The target is antibiotic biosynthesis monooxygenase from Actinomycetota.

Target sequence: MICCSFVFEPGTYDDEFHRLDGLIDDYARSLEGFVRVDRWFSDDRRFQNSMYFFEDYRAVKSLANFPQHLEAKGQVDRWYHSYRVDVFEQKTSYGSTPDTTA

Starting nanobody, numbered sequentially along its chain: QVQLVESGGGLVQPRGSLRLSCAASGFTDKIIAMSWYRQAPGKEREMVSTIFFISGSTNYSDSVKGRFTISRDNAKNTVYLHMNSLKPEDTAVYYCNAISGKDSPWGQGTQVTVSS

Folding the sequences together gives this model.
Amino acid sequence: MICCSFVFEPGTYDDEFHRLDGLIDDYARSLEGFVRVDRWFSDDRRFQNSMYFFEDYRAVKSLANFPQHLEAKGQVDRWYHSYRVDVFEQKTSYGSTPDTTA
Amino acid sequence: QVQLVESGGGLVQPRGSLRLSCAASGFTDKIIAMSWYRQAPGKEREMVSTIFFISGSTNYSDSVKGRFTISRDNAKNTVYLHMNSLKPEDTAVYYCNAISGKDSPWGQGTQVTVSS
């Protein structure tokens, strides 16, 4: 399982952000191998973490090449004060996985 | 070939109603979202409404909220714009747009005219 971890400090969002964010989220969820997304906040809610889980790298590559995702990457300084993306490969797992989807 | 065909435009009186249709065909990957845009003479093209196919979420511009409703027919790859309480300022060419993994085509547009 692959996790794409996006940590960001929200700035000012506009209509272009909401358009691209909605497209990227829907595209990610449409991919074969999509597992789930988990969303977290820091204690002061200054930072947010969106964690996208996929079965393998095929979906990650497709998401990375989505034209609207590339369009959004060119504009990240417009919306975020800071951000980081990490891609992790899961080695082991135990415990419960909450169902965060309806 | 990917294609979007708008229909349902016409002449309507103020406070009237109209339903626009956009039929999508020829897509080889999933459609992610479909949108209605409009352009009045001498103005920039503006977003009217979007429907996101995976989540089912919808968006509306402030100028049409509460008056217009976007919907889809999953069986026909067709999106509708139900336009109610029409005003003269809604007069425009209405364009359909779709976004897929590979394509972002536009329709040819359909004229909506709201007369006094």

All structures and binding outcomes described here were computed, not measured.

The first trial made the edit N59H in the binder's CDR2, where the asparagine had no consistent contact with the target. The change was predicted to boost binding. H59 hydrogen-bonded to the target's D15 and rested against both D15 and H18, while binder residues A33, M47 and F52 picked up contacts with the target's L23, D15 and R19, respectively. Histidine combines hydrogen bonding with a flat packing surface, which probably suited this polar patch. The variant became the parent, the best design so far and the base for further edits.

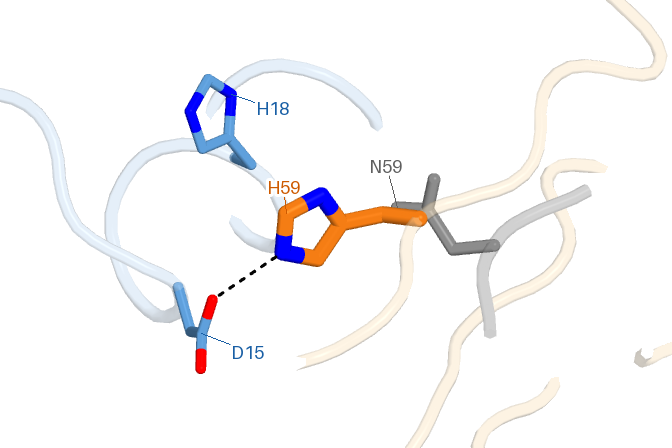
N59H beside target residues D15 and H18, with the old side chain in gray, the new one in orange and the target's residues in blue. In every panel, a dashed line is a polar contact in that particular model; some don't hold up in repeat predictions, and the text doesn't count them.

Trial 2 tested H59N/G101S. In the parent, H59 engaged the target's D15 and H18, and G101 in CDR3 grazed its Y27 and F66. The pair was predicted to diminish binding sharply. N59 hydrogen-bonded to the backbone of H18 but let go of D15, and S101 only brushed Y27. Given the first trial, losing histidine probably explained some of the drop, though the serine's share could not be separated.

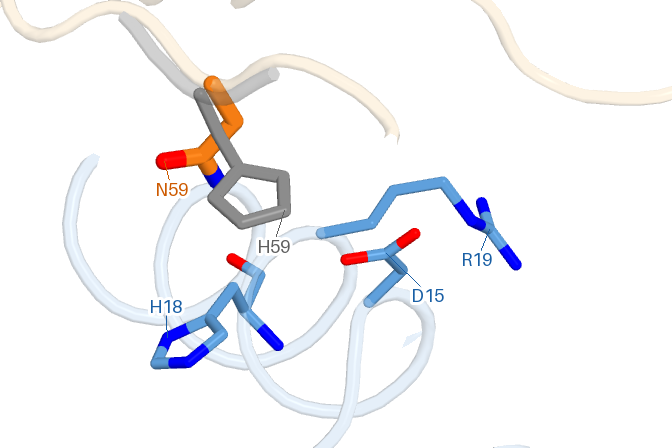
H59N with target residues D15, H18 and R19.

Next came S35R/T50S, at two binder positions in CDR1 and CDR2 that each made light contact with the target's R19. This was predicted to be severely damaging, and the complex could not be modelled reliably. One plausible cause was that the new arginine put a long, positively charged side chain beside another one.

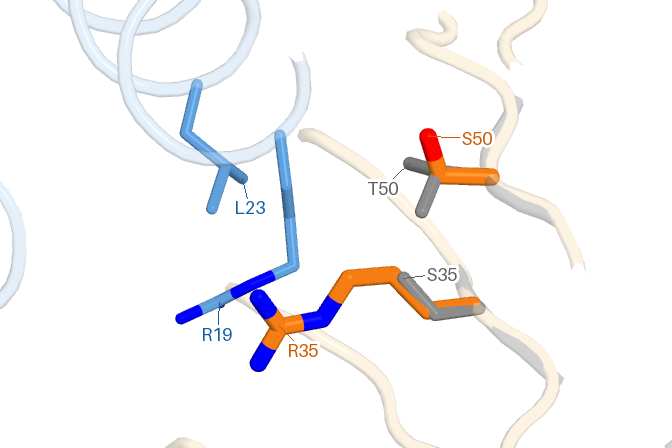
S35R/T50S overlaid on the parent's pose, with target residues R19 and L23.

Trial 4 made the single edit A33F in CDR1, where alanine's methyl group sat against the target's L23. Predicted binding diminished greatly, and no dependable bound arrangement emerged. Position 33 probably lay too close to the target helix to house a phenyl ring.

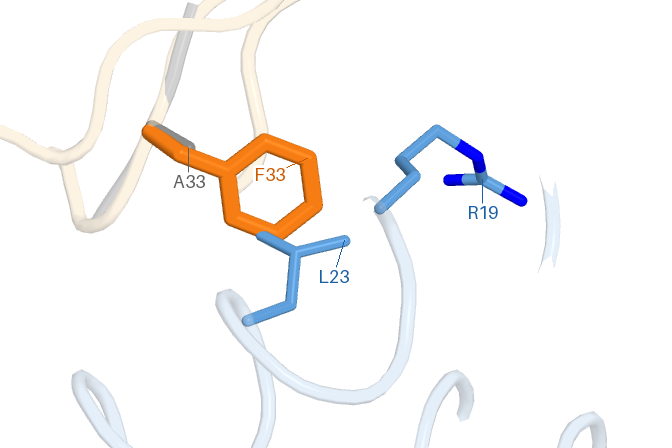
A33F placed on the parent's pose, next to target residues R19 and L23.

With I32Y/F52I, trial 5 changed two hydrophobic binder residues. I32 lay against the target's L23, D26 and Y27, while F52 covered its R19, G22 and L23. The combination was predicted to be very damaging, leaving the binder without a convincing placement. A glycine such as G22 leaves a shallow hollow on a helix, which a flat ring may cover better than a branched isoleucine. Tyrosine might also have crowded position 32.

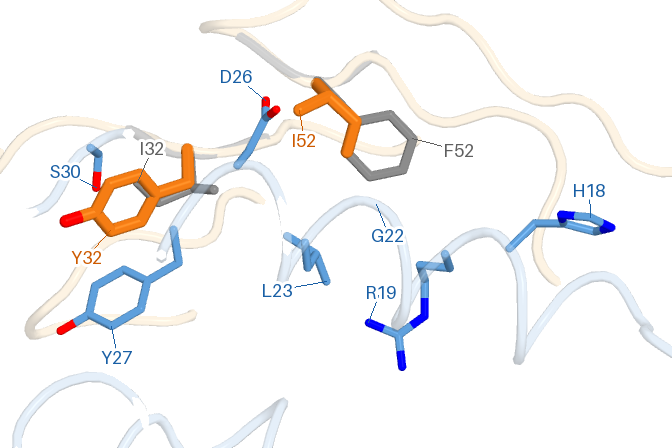
I32Y/F52I on the parent's pose, among target residues H18, R19, G22, L23, D26, Y27 and S30.

Trial 6 introduced I54F in CDR2. The isoleucine touched the target's D26 and S30, and its backbone hydrogen-bonded to D26. The edit was predicted to diminish binding. F54 kept both interactions with D26 but traded S30 for R29, and the binder's I32 gained a contact with the target's F66. The rigid ring may have fitted this stretch of helix less well than an aliphatic side chain.

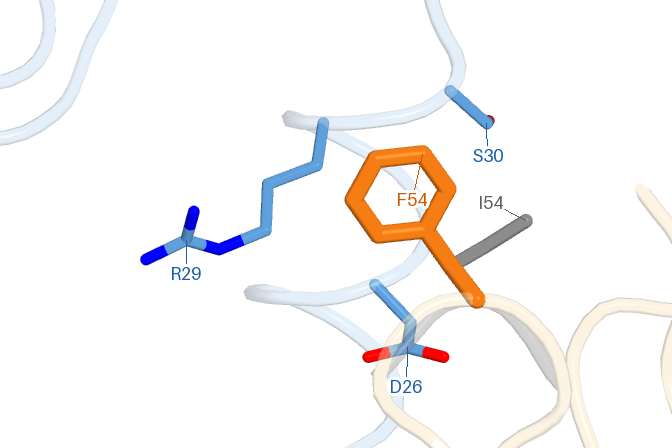
I54F with target residues D26, R29 and S30.

Trial 7, F52Y/I54Y, put tyrosines where the binder's F52 met the target's R19, G22 and L23 and where I54 met its D26 and S30. Together they were predicted to be strongly damaging. Y52 hydrogen-bonded to the target backbone at H18 and R19, and Y54 did so at R29. Although other contacts appeared too, the target's D26 lost its packing with the binder's I32 and its hydrogen bond to the backbone of F53. Accommodating the tyrosines may have shifted the loops, and new hydrogen bonds need not repay the cost of taking hydroxyl groups out of water.

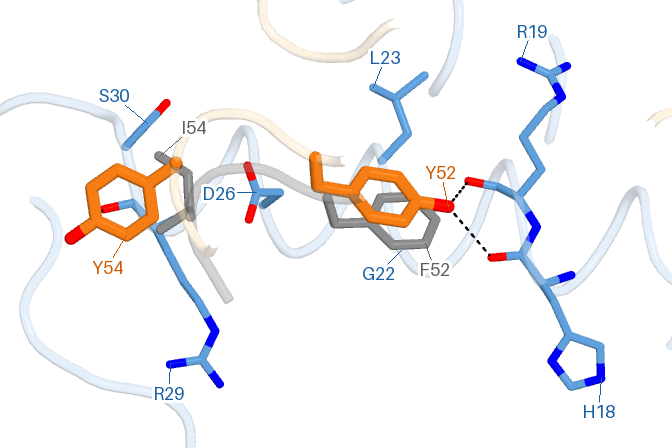
F52Y/I54Y alongside target residues H18, R19, G22, L23, D26, R29 and S30.

In trial 8, S104W replaced a CDR3 serine that just reached the target's Q68. It was predicted to diminish binding by a wide margin. With no trustworthy model of the complex, there were no contacts to explain the result, though tryptophan may simply have been too large for the space.

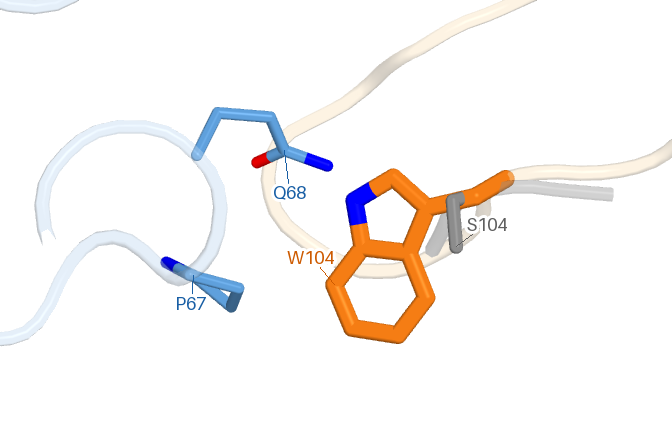
S104W near target residues P67 and Q68.

Trial 9 brought two acids into CDR3 with I99D/G101E. I99 had rested on the target's L23, F66 and Q68, and G101 had skimmed its Y27 and F66. The pair was predicted to be advantageous. D99 formed a salt bridge with the target's R19 and a hydrogen bond with Q68 while still touching L23, and E101 lay against Y27. The binder's K30 and S104 also gained hydrogen bonds to the target's S30 and Q68, respectively. Giving R19 an opposite charge was a likely benefit, but neither edit was tested alone. Both joined N59H in the new parent.

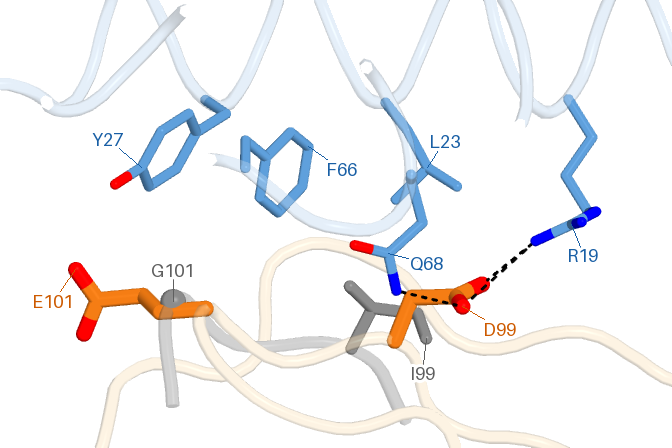
I99D/G101E with target residues R19, L23, Y27, F66 and Q68.

A33G/D99V followed in trial 10. The binder's A33 touched the target's L23, and D99 engaged its R19, L23 and Q68. The variant was predicted to be damaging. G33 kept only a faint contact with L23, while V99 nestled against L23, F66 and Q68 without aspartate's polar bonds. The hydrogen bonds from the binder's K30 and S104 also disappeared. These losses probably outweighed the gains, which included a hydrogen bond from E101 to the target's Y27.

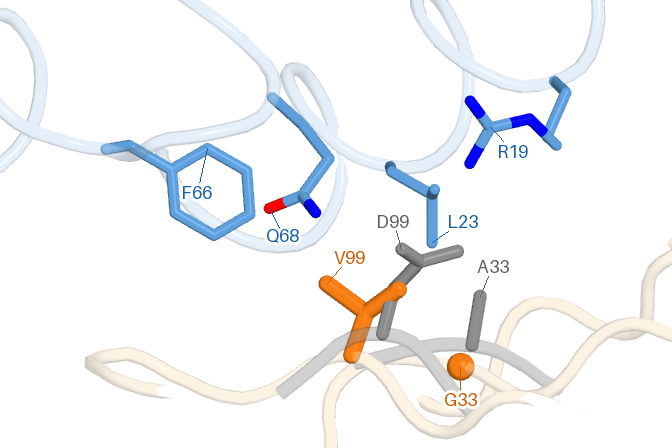
A33G/D99V beside target residues R19, L23, F66 and Q68.

Trial 11 tested I32F/I54L, with I32 starting against the target's L23, D26 and Y27, and I54 against its D26 and S30. These edits were predicted to diminish binding. F32 left L23 and touched S30 instead, while L54 added the target's R29. The binder's Y37 gained a hydrogen bond to the target's E16, but K30 and the backbone of F53 lost theirs to the target. The larger ring at position 32 may have been unable to settle where isoleucine had.

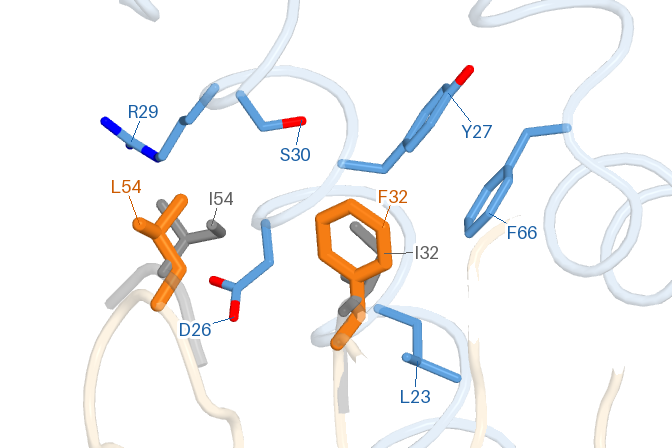
I32F/I54L with target residues L23, D26, Y27, R29, S30 and F66.

Trial 12 combined two previously tried edits as A33G/I54L, removing the methyl group that touched the target's L23 and reshaping the side chain beside its D26 and S30. This pairing was predicted to boost binding. G33 only grazed L23, while L54 spanned D26, R29 and S30 and kept its backbone hydrogen bond. The binder's I32, Y37 and T50 gained contacts with the target's F66, E16 and R19, respectively, although F53 lost its backbone bond to D26.

Glycine may have let the binder settle more snugly as leucine extended its reach along the helix. The result also suggested that D99V and I32F had been the liabilities in the previous two trials. Both A33G and I54L were carried into the parent.

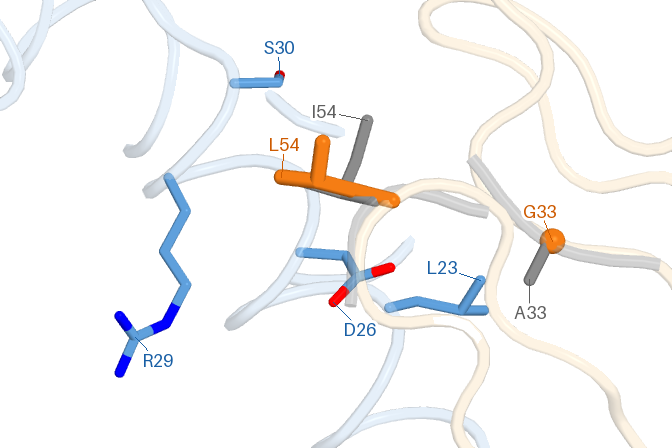
A33G/I54L next to target residues L23, D26, R29 and S30.

In trial 13, S35E/F52S altered a binder serine at the fringe of the target's R19 and the ring covering its R19, G22 and L23. The outcome was predicted to be highly damaging, with no credible binding geometry. Glutamate might seem a natural partner for R19, but it may not have fitted, and any benefit could have been swamped by the loss of the ring.

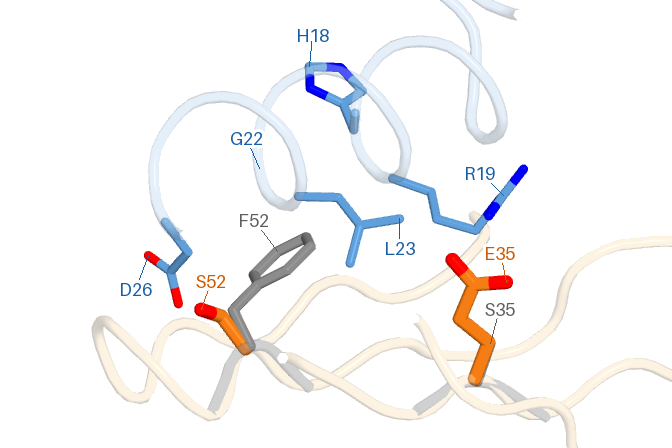
S35E/F52S superimposed on the parent's pose, with target residues H18, R19, G22, L23 and D26.

Trial 14 changed neighboring CDR2 residues with F53Y/L54G. F53 made only glancing contact with the target's D26, whereas L54 lay across D26, R29 and S30. Binding was predicted to diminish steeply, and the binder's position became uncertain. Glycine would remove leucine's packing and could loosen a loop whose backbone held D26, though the tyrosine may have contributed too.

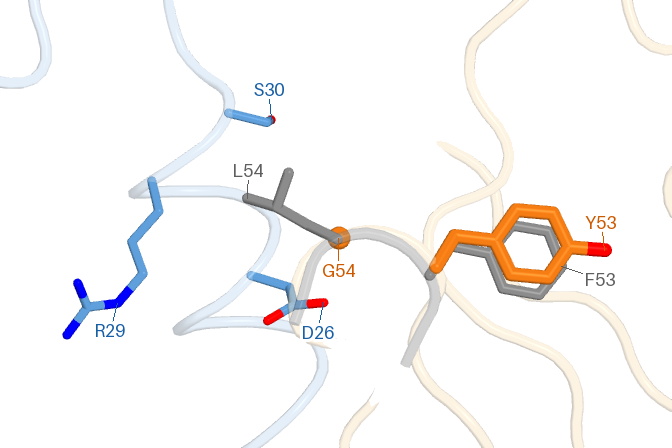
F53Y/L54G on the parent's pose, beside target residues D26, R29 and S30.

Trial 15, I32V, trimmed one carbon from a binder side chain that touched the target's L23, D26, Y27 and F66. The edit was predicted to be damaging. V32 retained L23, Y27 and F66 but no longer reached D26, suggesting that isoleucine's extra length filled useful space.

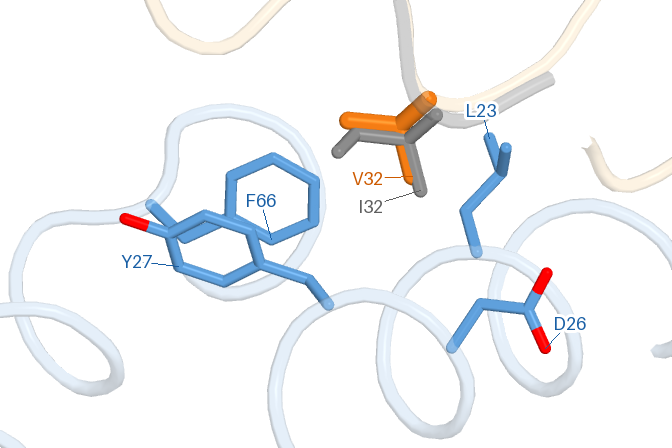
I32V with target residues L23, D26, Y27 and F66.

G33D/F52W, in trial 16, replaced the binder glycine next to the target's L23 and the phenylalanine over its R19, G22 and L23. The pair was predicted to diminish binding drastically. The modelled binder moved to a different surface, where D33 formed a salt bridge with the target's K61 and W52 met its Y57 and V87. A charge beside hydrophobic L23, a larger ring over G22, or both probably made the original site unfavorable.

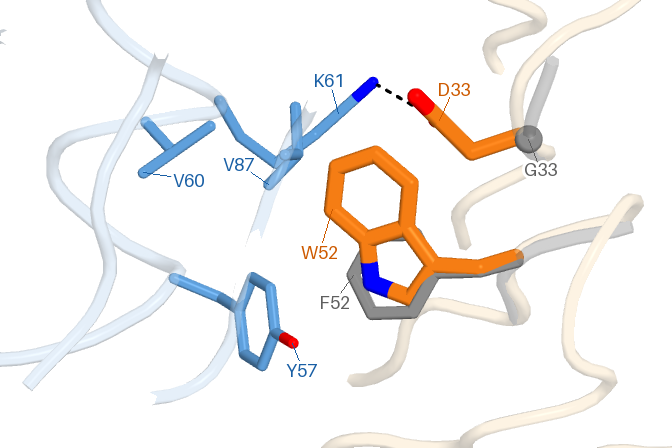
G33D/F52W with the parent overlaid on the variant's pose, showing target residues Y57, V60, K61 and V87.

Trial 17 made F52G on its own, removing the binder side chain that lay on the target's R19, G22 and L23. This was predicted to be severely damaging, and no reliable complex was found. Because nothing else changed, it gave the clearest evidence that the modelled interface depended on packing at position 52.

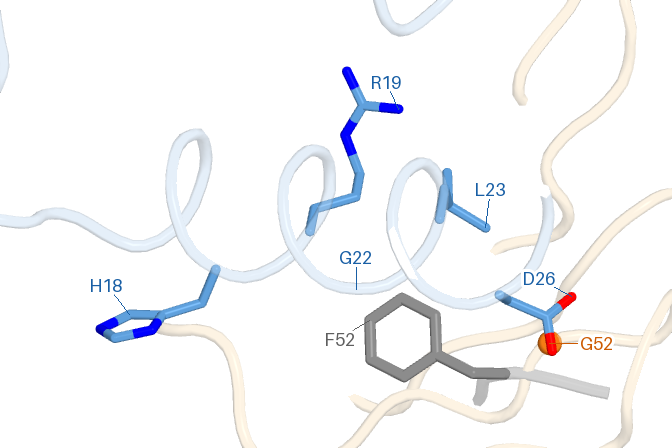
F52G among target residues H18, R19, G22, L23 and D26.

Trial 18 tested F52L/H59N, changing the binder's contact with the target's R19, G22 and L23 along with its contact with D15 and H18. The edits were predicted to be very damaging, and the binder could not be placed with any certainty. Leucine is hydrophobic but may have been a poor substitute for a flat ring, and reversing the first trial's edit probably added to the loss.

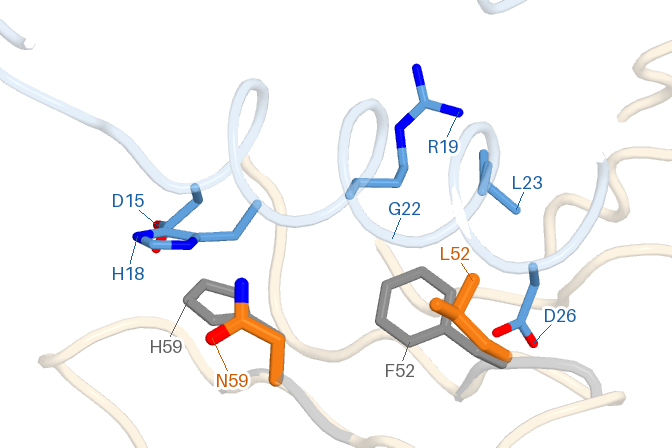
F52L/H59N overlaid on the parent's pose, with target residues D15, H18, R19, G22, L23 and D26.

The best design overall came from trial 12 and carried A33G/I54L/N59H/I99D/G101E. Together these edits were predicted to boost binding greatly over the starting nanobody, with moderate confidence in the modelled interface.

Final sequence: QVQLVESGGGLVQPRGSLRLSCAASGFTDKIIGMSWYRQAPGKEREMVSTIFFLSGSTHYSDSVKGRFTISRDNAKNTVYLHMNSLKPEDTAVYYCNADSEKDSPWGQGTQVTVSS

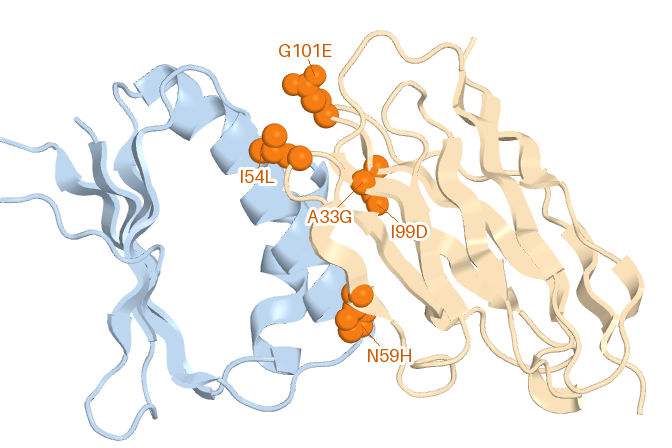
The whole final complex, with the target in pale blue, the binder in pale orange and the side chains that differ from the start as orange spheres.

For this target, the predictions favor a binder that lies along the helical stretch from D15 to S30 and reaches across to F66 and Q68, with a closely fitted hydrophobic center. That means phenylalanine at binder position 52, over the target's R19, G22 and L23, and isoleucine at 32, against its L23, D26, Y27 and F66. An aliphatic side chain is favored at 54, with leucine doing best when paired with glycine at 33. The backbone of binder residues 54 and 55, along with the S55 side chain, supplies hydrogen bonds to the target's D26.

Around that center, the predictions favor matched polar partners: histidine at binder position 59 for the target's D15 and H18, and aspartate at 99 for its R19 and Q68, accompanied by glutamate at 101 against Y27. Further modelled hydrogen bonds run from the binder's K30 to the target's S30, from S104 to Q68, and from framework Y37 to E16 and R19.

The predictions argue against bulky side chains at binder positions 33 and 104, aromatic rings at 54, and resizing I32. Charged residues at 33 or 35 also deserve caution, though they were only tried alongside other edits. Above all, they favor keeping F52, since every variant that replaced it, alone or in a pair, was predicted to bind far more weakly.